# Mutating a nanobody against a Streptomycetaceae cold-shock protein

Target cold-shock protein: MSYDNKAEGQVKWFNSEKGFGFIAQDSEPDKPLPDVFVHYSAIIVEPGKYRELVDGQRVRFLITRGQKGLQAEEVEPLSKPVQGAHHRH

Starting nanobody: QVKLQESGGGLVQPGGSLRLSCASSVPLSNLISVGWYRQAPGKQRELVAGIVNDVYILYADSVKGRFTISRDDAKNTVFLQMNSLTTEDTAVYYCNAVFVDRFPSYDYWGQGTQVTVSS

The predicted pose of the binder on its target:
Amino acid sequence: MSYDNKAEGQVKWFNSEKGFGFIAQDSEPDKPLPDVFVHYSAIIVEPGKYRELVDGQRVRFLITRGQKGLQAEEVEPLSKPVQGAHHRH
Amino acid sequence: QVKLQESGGGLVQPGGSLRLSCASSVPLSNLISVGWYRQAPGKQRELVAGIVNDVYILYADSVKGRFTISRDDAKNTVFLQMNSLTTEDTAVYYCNAVFVDRFPSYDYWGQGTQVTVSS
């Protein structure tokens, strides 16, 4: 089963200490899209893994309207080649 | 621009209480994150407590059960109620906020208020 409203993007930044960040949506150059808030509780992880993201990470997600704008749900990190080193912000 | 002004710091004996306030120049509803950090001499600044997206509340392990963060939206003010203070709570306490309508998002900091716990 596929989702018609799934979006893809790249984590703009994620603050692991506070447990939230923003995703920059993939968009056409002439049609910019707003950044999307993500809370760690929306991140899909394997059991036993931390619910966190790293800057630049590719993700697929559902968009809903939260209290202050767009909010991501069911955030799925995409399978990609090995990432670089993690850095704290 | 967001301006943050802390108040309520001071000298208190161990076991005592203080309530810190942080007045915001903008409605708290315009901020995605508000909270408190502290920095003791010779230590790195650390998160104490925060409210994210109005509904997610977090505390450092060292203050859980002793400190309570709250807010008064009508006064654009965030509070930190600090109970059962020990000398290890001595620090400058900073209000911090993140504003959502500009990218990249901006952290805003107050000038800090000193809390000293001493017998």
């Amino acid at each position: 089963m596929s989702y018609d409203n799934k979006a893809e993007g790249q984590v703009k930044w994620f603050n692991s200490e506070k447990g939230f960040g923003f995703i920059a949506q993939d968009s056409e150059p002439d049609k910019p899209l707003p950044d999307v808030f993500v809370h760690y509780s929306a991140i899909i992880v394997e059991p036993g893994k931390y619910r966190e993201l790293v800057d630049g990470q590719r993700v697929r997600f559902l968009i809903t309207r939260g209290q202050k704008g767009l909010q991501a749900e069911e955030v799925e990190p995409l399978s990609k080649p090995v990432q670089g080193a993690h850095h704290r912000h | 621009q967001v301006k943050l002004q802390e108040s309520g710091g001071g000298l208190v004996q161990p076991g005592g209480s203080l309530r810190l306030s942080c007045a915001s120049s903008v409605p708290l509803s315009n901020l995605i994150s508000v909270g408190w950090y502290r920095q003791a001499p010779g230590k790195q600044r650390e998160l104490v407590a925060g409210i994210v997206n109005d509904v997610y509340i977090l505390y450092a392990d060292s203050v859980k059960g002793r400190f309570t963060i709250s807010r008064d939206d009508a006064k654009n003010t965030v509070f930190l109620q600090m109970n059962s203070l020990t000398t290890e709570d001595t620090a400058v306490y900073y209000c911090n906020a993140v504003f959502v309508d500009r990218f990249p998002s901006y952290d805003y900091w107050g000038q800090g208020t000193q809390v000293t716990v001493s017998s």

The site was an aromatic strand surface on the target (W13, F20, F22, F37, H39), bordered by K12, E17, K18, Q67, K68 and Q71. The nanobody met it with all three CDRs and some framework residues.

All structures, gains and losses here were computed, not measured. Numbering is sequential along each chain, not an antibody scheme. Every mutation was in the nanobody, and each design was compared with its parent, the best design up to that point.

## V98F/F103M

Predicted affinity was essentially unchanged. In CDR3, V98 had only grazed the target's K18, whereas F98 reached its W13 and F20. M103 lay against target K12, as F103 had. The added aromatic contact brought no net benefit in this pair.

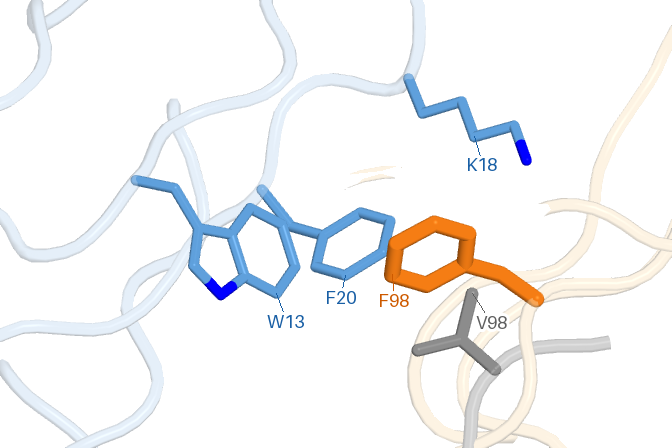
V98F near W13, K18 and F20, with the old side chain gray, the new one orange and target residues blue. Throughout, dashed lines are the polar contacts of just the one model drawn; a bond that most other predictions lack is treated as absent in the text.

## D54G

This was a predicted loss. D54 in CDR2 had formed a salt bridge with target K68, which glycine cannot do, and neighboring N53 lost its hydrogen bond to target Q71. Both the missing charge and a looser loop could have contributed.

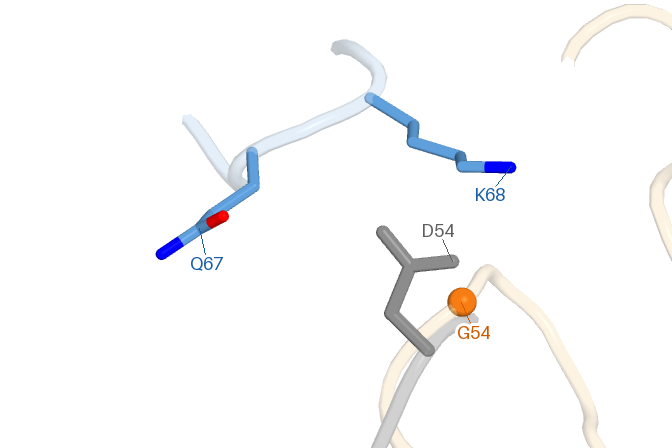
D54G beside target Q67 and K68.

## L31K/Y56N

The pair ranked far worse, with no reliable binding pose. L31 had been peripheral, near target K68, while Y56 had covered target F37 and H39. Losing that ring or adding positive charge near a lysine might explain the result.

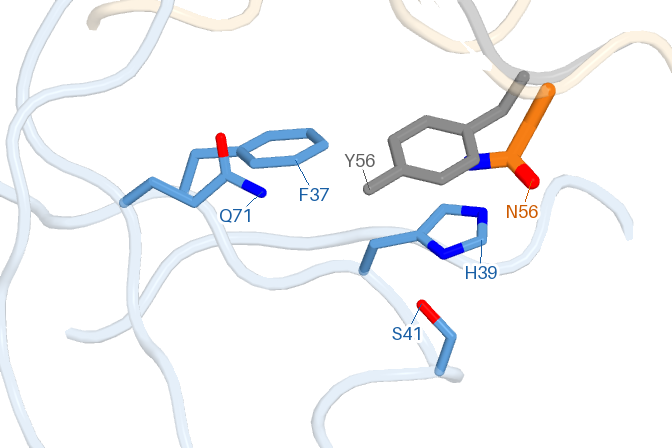
Y56N, laid onto the parent's pose, with target F37, H39, S41 and Q71.

## L58Q

This was predicted to be harmless but no improvement. L58 had rested against target K18, while glutamine only brushed E17 and K18. Nanobody Y37 switched from packing to hydrogen bonding with K18, and V98 met K18 and F20, perhaps compensating.

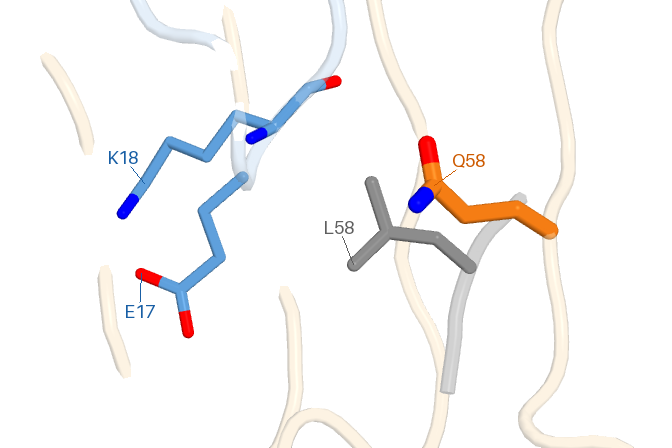
L58Q next to target E17 and K18.

## I32Y/V52I

A large predicted loss followed, and the complex could not be modelled with confidence. I32 in CDR1 and V52 in CDR2 had both sat on target F20 and F37. Enlarging them together may have crowded that shared surface, though neither could be blamed individually.

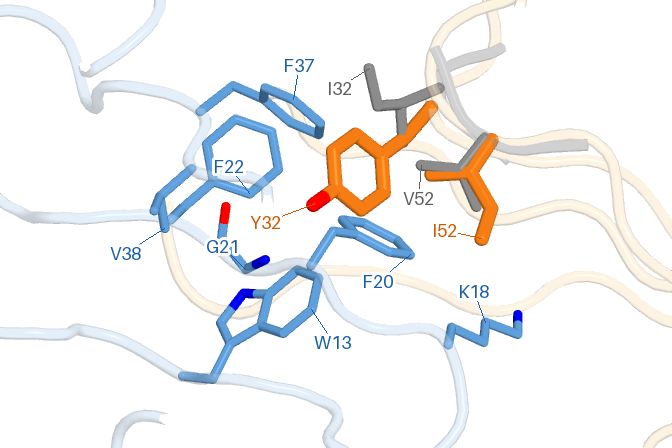
I32Y/V52I, laid onto the parent's pose, around target F20, F22 and F37.

## S33L/F103Y

The design ranked level with its parent. L33 kept serine's contact with target F20 and added K18. However, Y103 found no stable partner where F103 had touched target K12, and nanobody N96 lost its hydrogen bond to K18. These changes may have cancelled out.

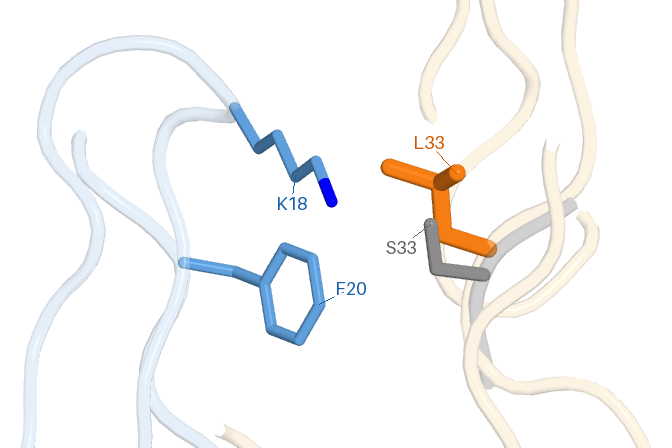
S33L beside target K18 and F20.

## F103Y/S105P

Predicted affinity increased greatly, and this became the parent. Y103 now touched target W13 as well as K12, and P105 settled against W13, which serine had hardly reached. Proline can stiffen a loop and fits well against a tryptophan face. Since F103Y had not helped alongside S33L, the proline or the combination probably mattered.

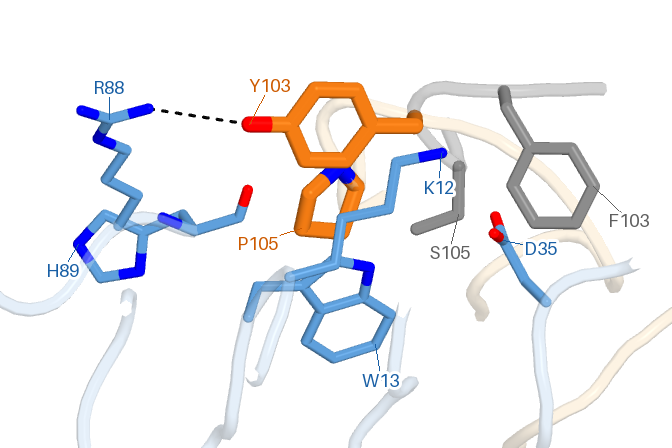
F103Y/S105P near target K12, W13 and D35.

## N53F

This mutation was predicted to be very harmful. N53 had touched target F37 and hydrogen bonded to Q71. Phenylalanine contacted F37, K68 and Q71 but could not make that bond. Despite new contacts elsewhere, nanobody I32, V55 and V100 lost their hold on target F37, Q67 and K68, respectively, suggesting that the ring displaced its neighbors.

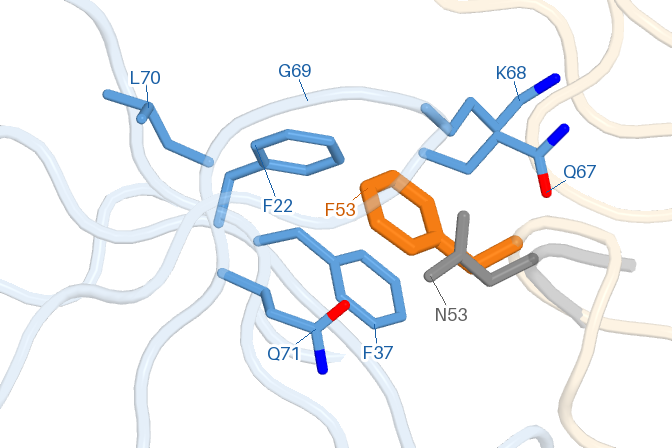
N53F among target F37, Q67, K68 and Q71.

## L28S/D54S

Predicted affinity decreased sharply. Position 28 stayed marginal, while S54 replaced the salt bridge to target K68 with a hydrogen bond. K68 also lost nanobody V100 and ended up near the like-charged nanobody R71. Together with D54G, this suggested that K68 needed a negative partner.

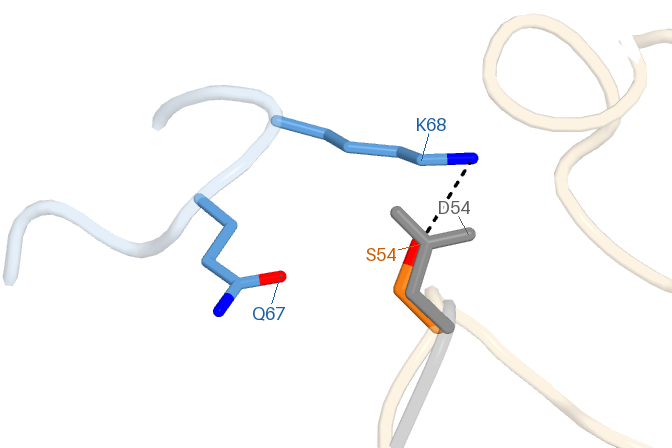
D54S with target Q67 and K68.

## V52L/P104Y

These mutations ranked far worse and left no dependable pose. V52 had fitted against target F20 and F37, whereas P104 had made no consistent contact. As with V52I, a larger residue at 52 accompanied the loss, but tyrosine could also have reshaped CDR3.

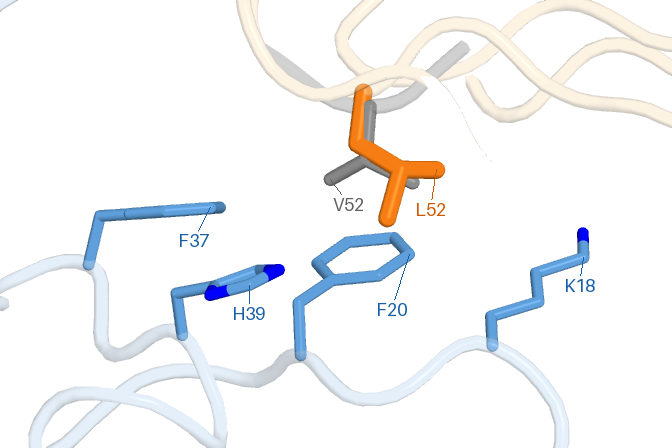
V52L near target F20, F37 and H39.

## I32F/Y103E

The outcome was a large predicted loss. F32 kept the parent's contacts with target F20, F22 and F37 and added K68. E103 formed a salt bridge with target K12 but gave up W13, and nanobody S33 lost a hydrogen bond to target K18. An exposed salt bridge may have been poor compensation for the tyrosine ring.

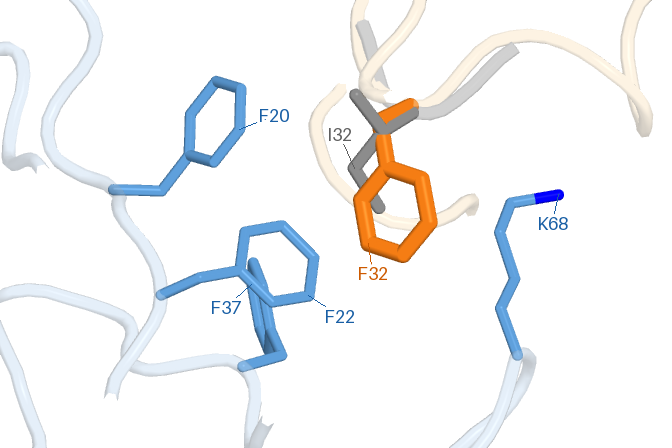
I32F against target F20, F22, F37 and K68.

## S33F/P104D

This pair gave a predicted gain and was carried forward. F33 traded serine's hydrogen bond to target K18 for packing against it, while still touching F20. D104 made a salt bridge with target K12, where proline had no steady partner, this time with Y103 retained. Either mutation could have driven the gain, which came despite N53 losing its bond to target Q71.

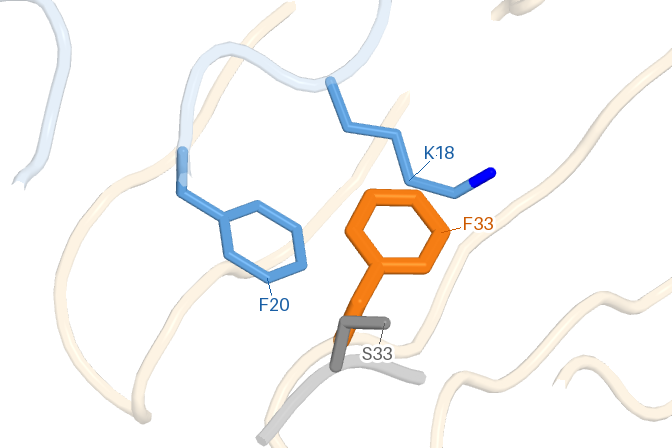
S33F against target K18 and F20.

## F33W/D107T

The design ranked far below its new parent. W33 touched target K18 and F20 just as F33 had, but T107 dropped aspartate's salt bridge to K18. Nanobody Y37 and N96 also lost contacts with that lysine. Its network of partners apparently suffered from the missing charge, the bulkier ring or both.

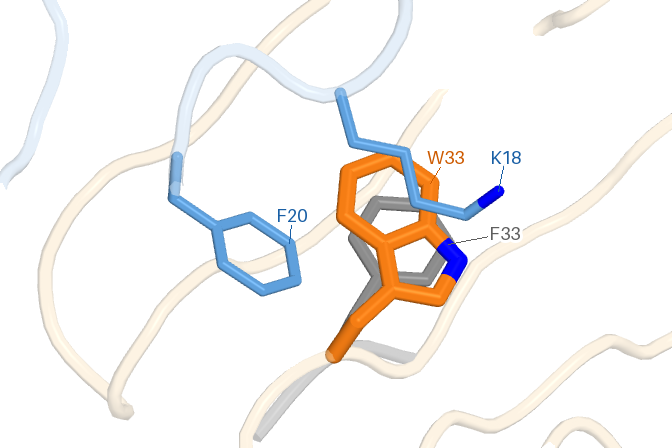
F33W beside target K18 and F20.

## I32D/Y103M

Predicted affinity decreased. D32 kept target F20 but lost F37, placing a charge on an aromatic surface, where shedding water is costly. M103 preserved the parent's backbone hydrogen bond to target W13 and its contacts with F22 and D35, exchanging P34 for K12. The aspartate seemed the likelier cause, though it was not tested alone.

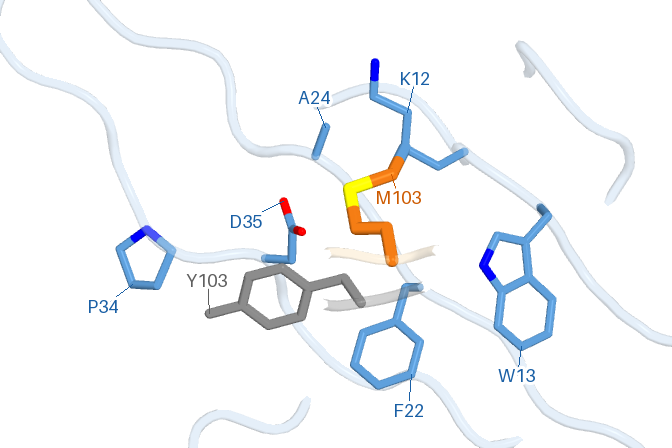
Y103M among target K12, W13, F22, P34 and D35.

## F33A/P105S

Together these were predicted to be very harmful. A33 still touched target F20 but no longer K18. S105 remained against target W13, yet nanobody Y103 lost its backbone bond to W13 and its contacts with F22 and D35. That was consistent with proline holding CDR3 in shape, although alanine's smaller surface may also have hurt.

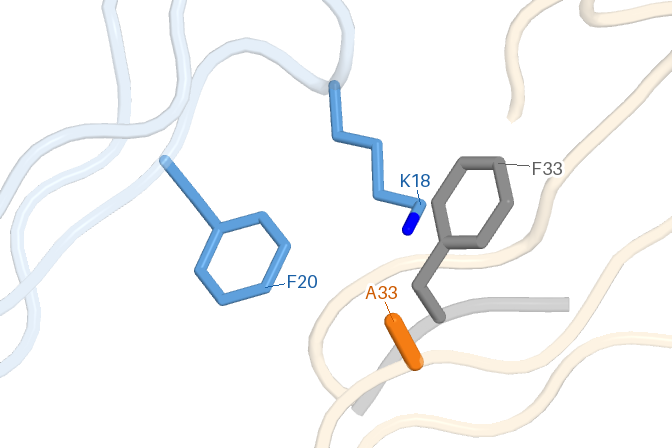
F33A near target K18 and F20.

## F33Q/Y56Q

This was a large predicted loss, with no trustworthy placement of the nanobody. F33 had covered target K18 and F20, while Y56 had lain against F37 and H39 and hydrogen bonded to Q71. Flexible, polar glutamines were probably poor substitutes for those flat rings.

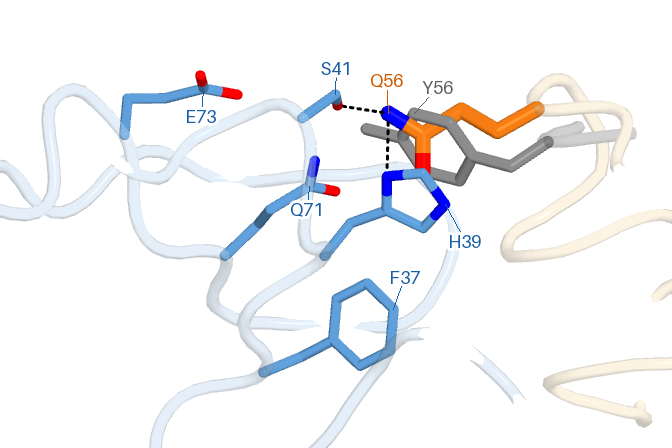
Y56Q with target F37, H39, S41 and Q71.

## I32Y

Predicted affinity increased, and the mutation was kept. I32 had contacted target F20 and F37, and tyrosine extended that to F22 and K68. Nanobody N53 and V55 also gained contact with target Q67, and V98 with F20. The broad ring evidently suited this aromatic patch, so the earlier I32Y/V52I loss probably reflected V52I, joint crowding or the different parent.

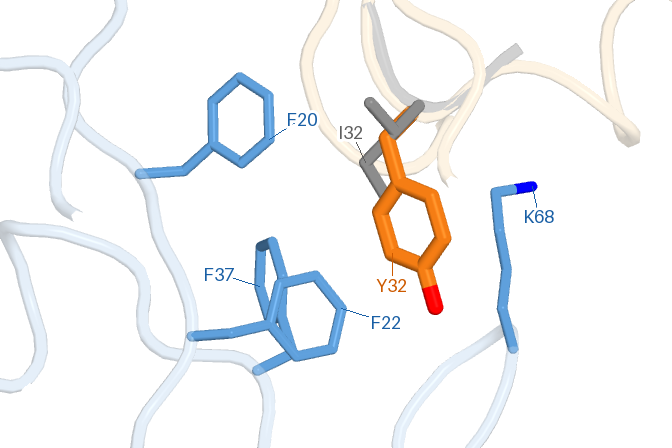
I32Y against target F20, F22, F37 and K68.

## The resulting design

The best design overall carried I32Y/S33F/F103Y/P104D/S105P. It ranked far better than the start, with a confidently modelled interface.

Final nanobody: QVKLQESGGGLVQPGGSLRLSCASSVPLSNLYFVGWYRQAPGKQRELVAGIVNDVYILYADSVKGRFTISRDDAKNTVFLQMNSLTTEDTAVYYCNAVFVDRYDPYDYWGQGTQVTVSS

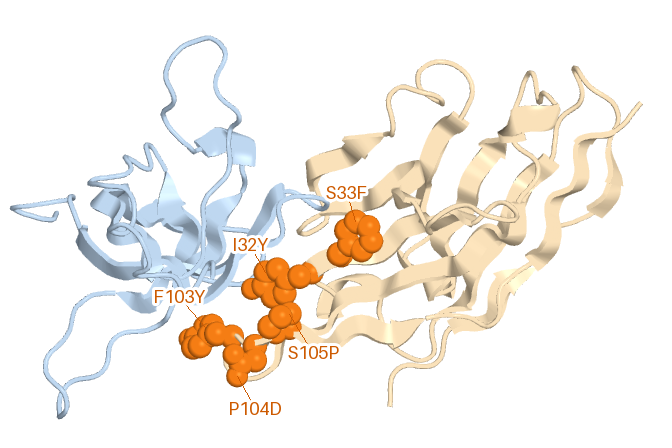
The final complex, with the target pale blue, the nanobody pale orange and side chains that differ from the start as orange spheres.

## What this target wants from a binder

The predictions favored covering the target's aromatic surface with rings: nanobody Y32 over F20, F22 and F37, F33 over K18 and F20, and Y56 beside H39. In CDR3, they favored Y103 and P105 together around target W13. Of the adopted mutations, only I32Y was tested alone.

They also favored an acidic partner for each bordering lysine: nanobody D54 for target K68, D104 for K12 and D107 for K18, with nanobody Y37 and N96 adding hydrogen bonds to K18.

More bulk was not always favored. The predictions argued against phenylalanine at nanobody position 53 and against removing the charge at 54. With less certainty, because the mutations came in pairs, they also argued against enlarging V52, putting an acid at 32 or 103, and replacing Y56 with a smaller polar residue.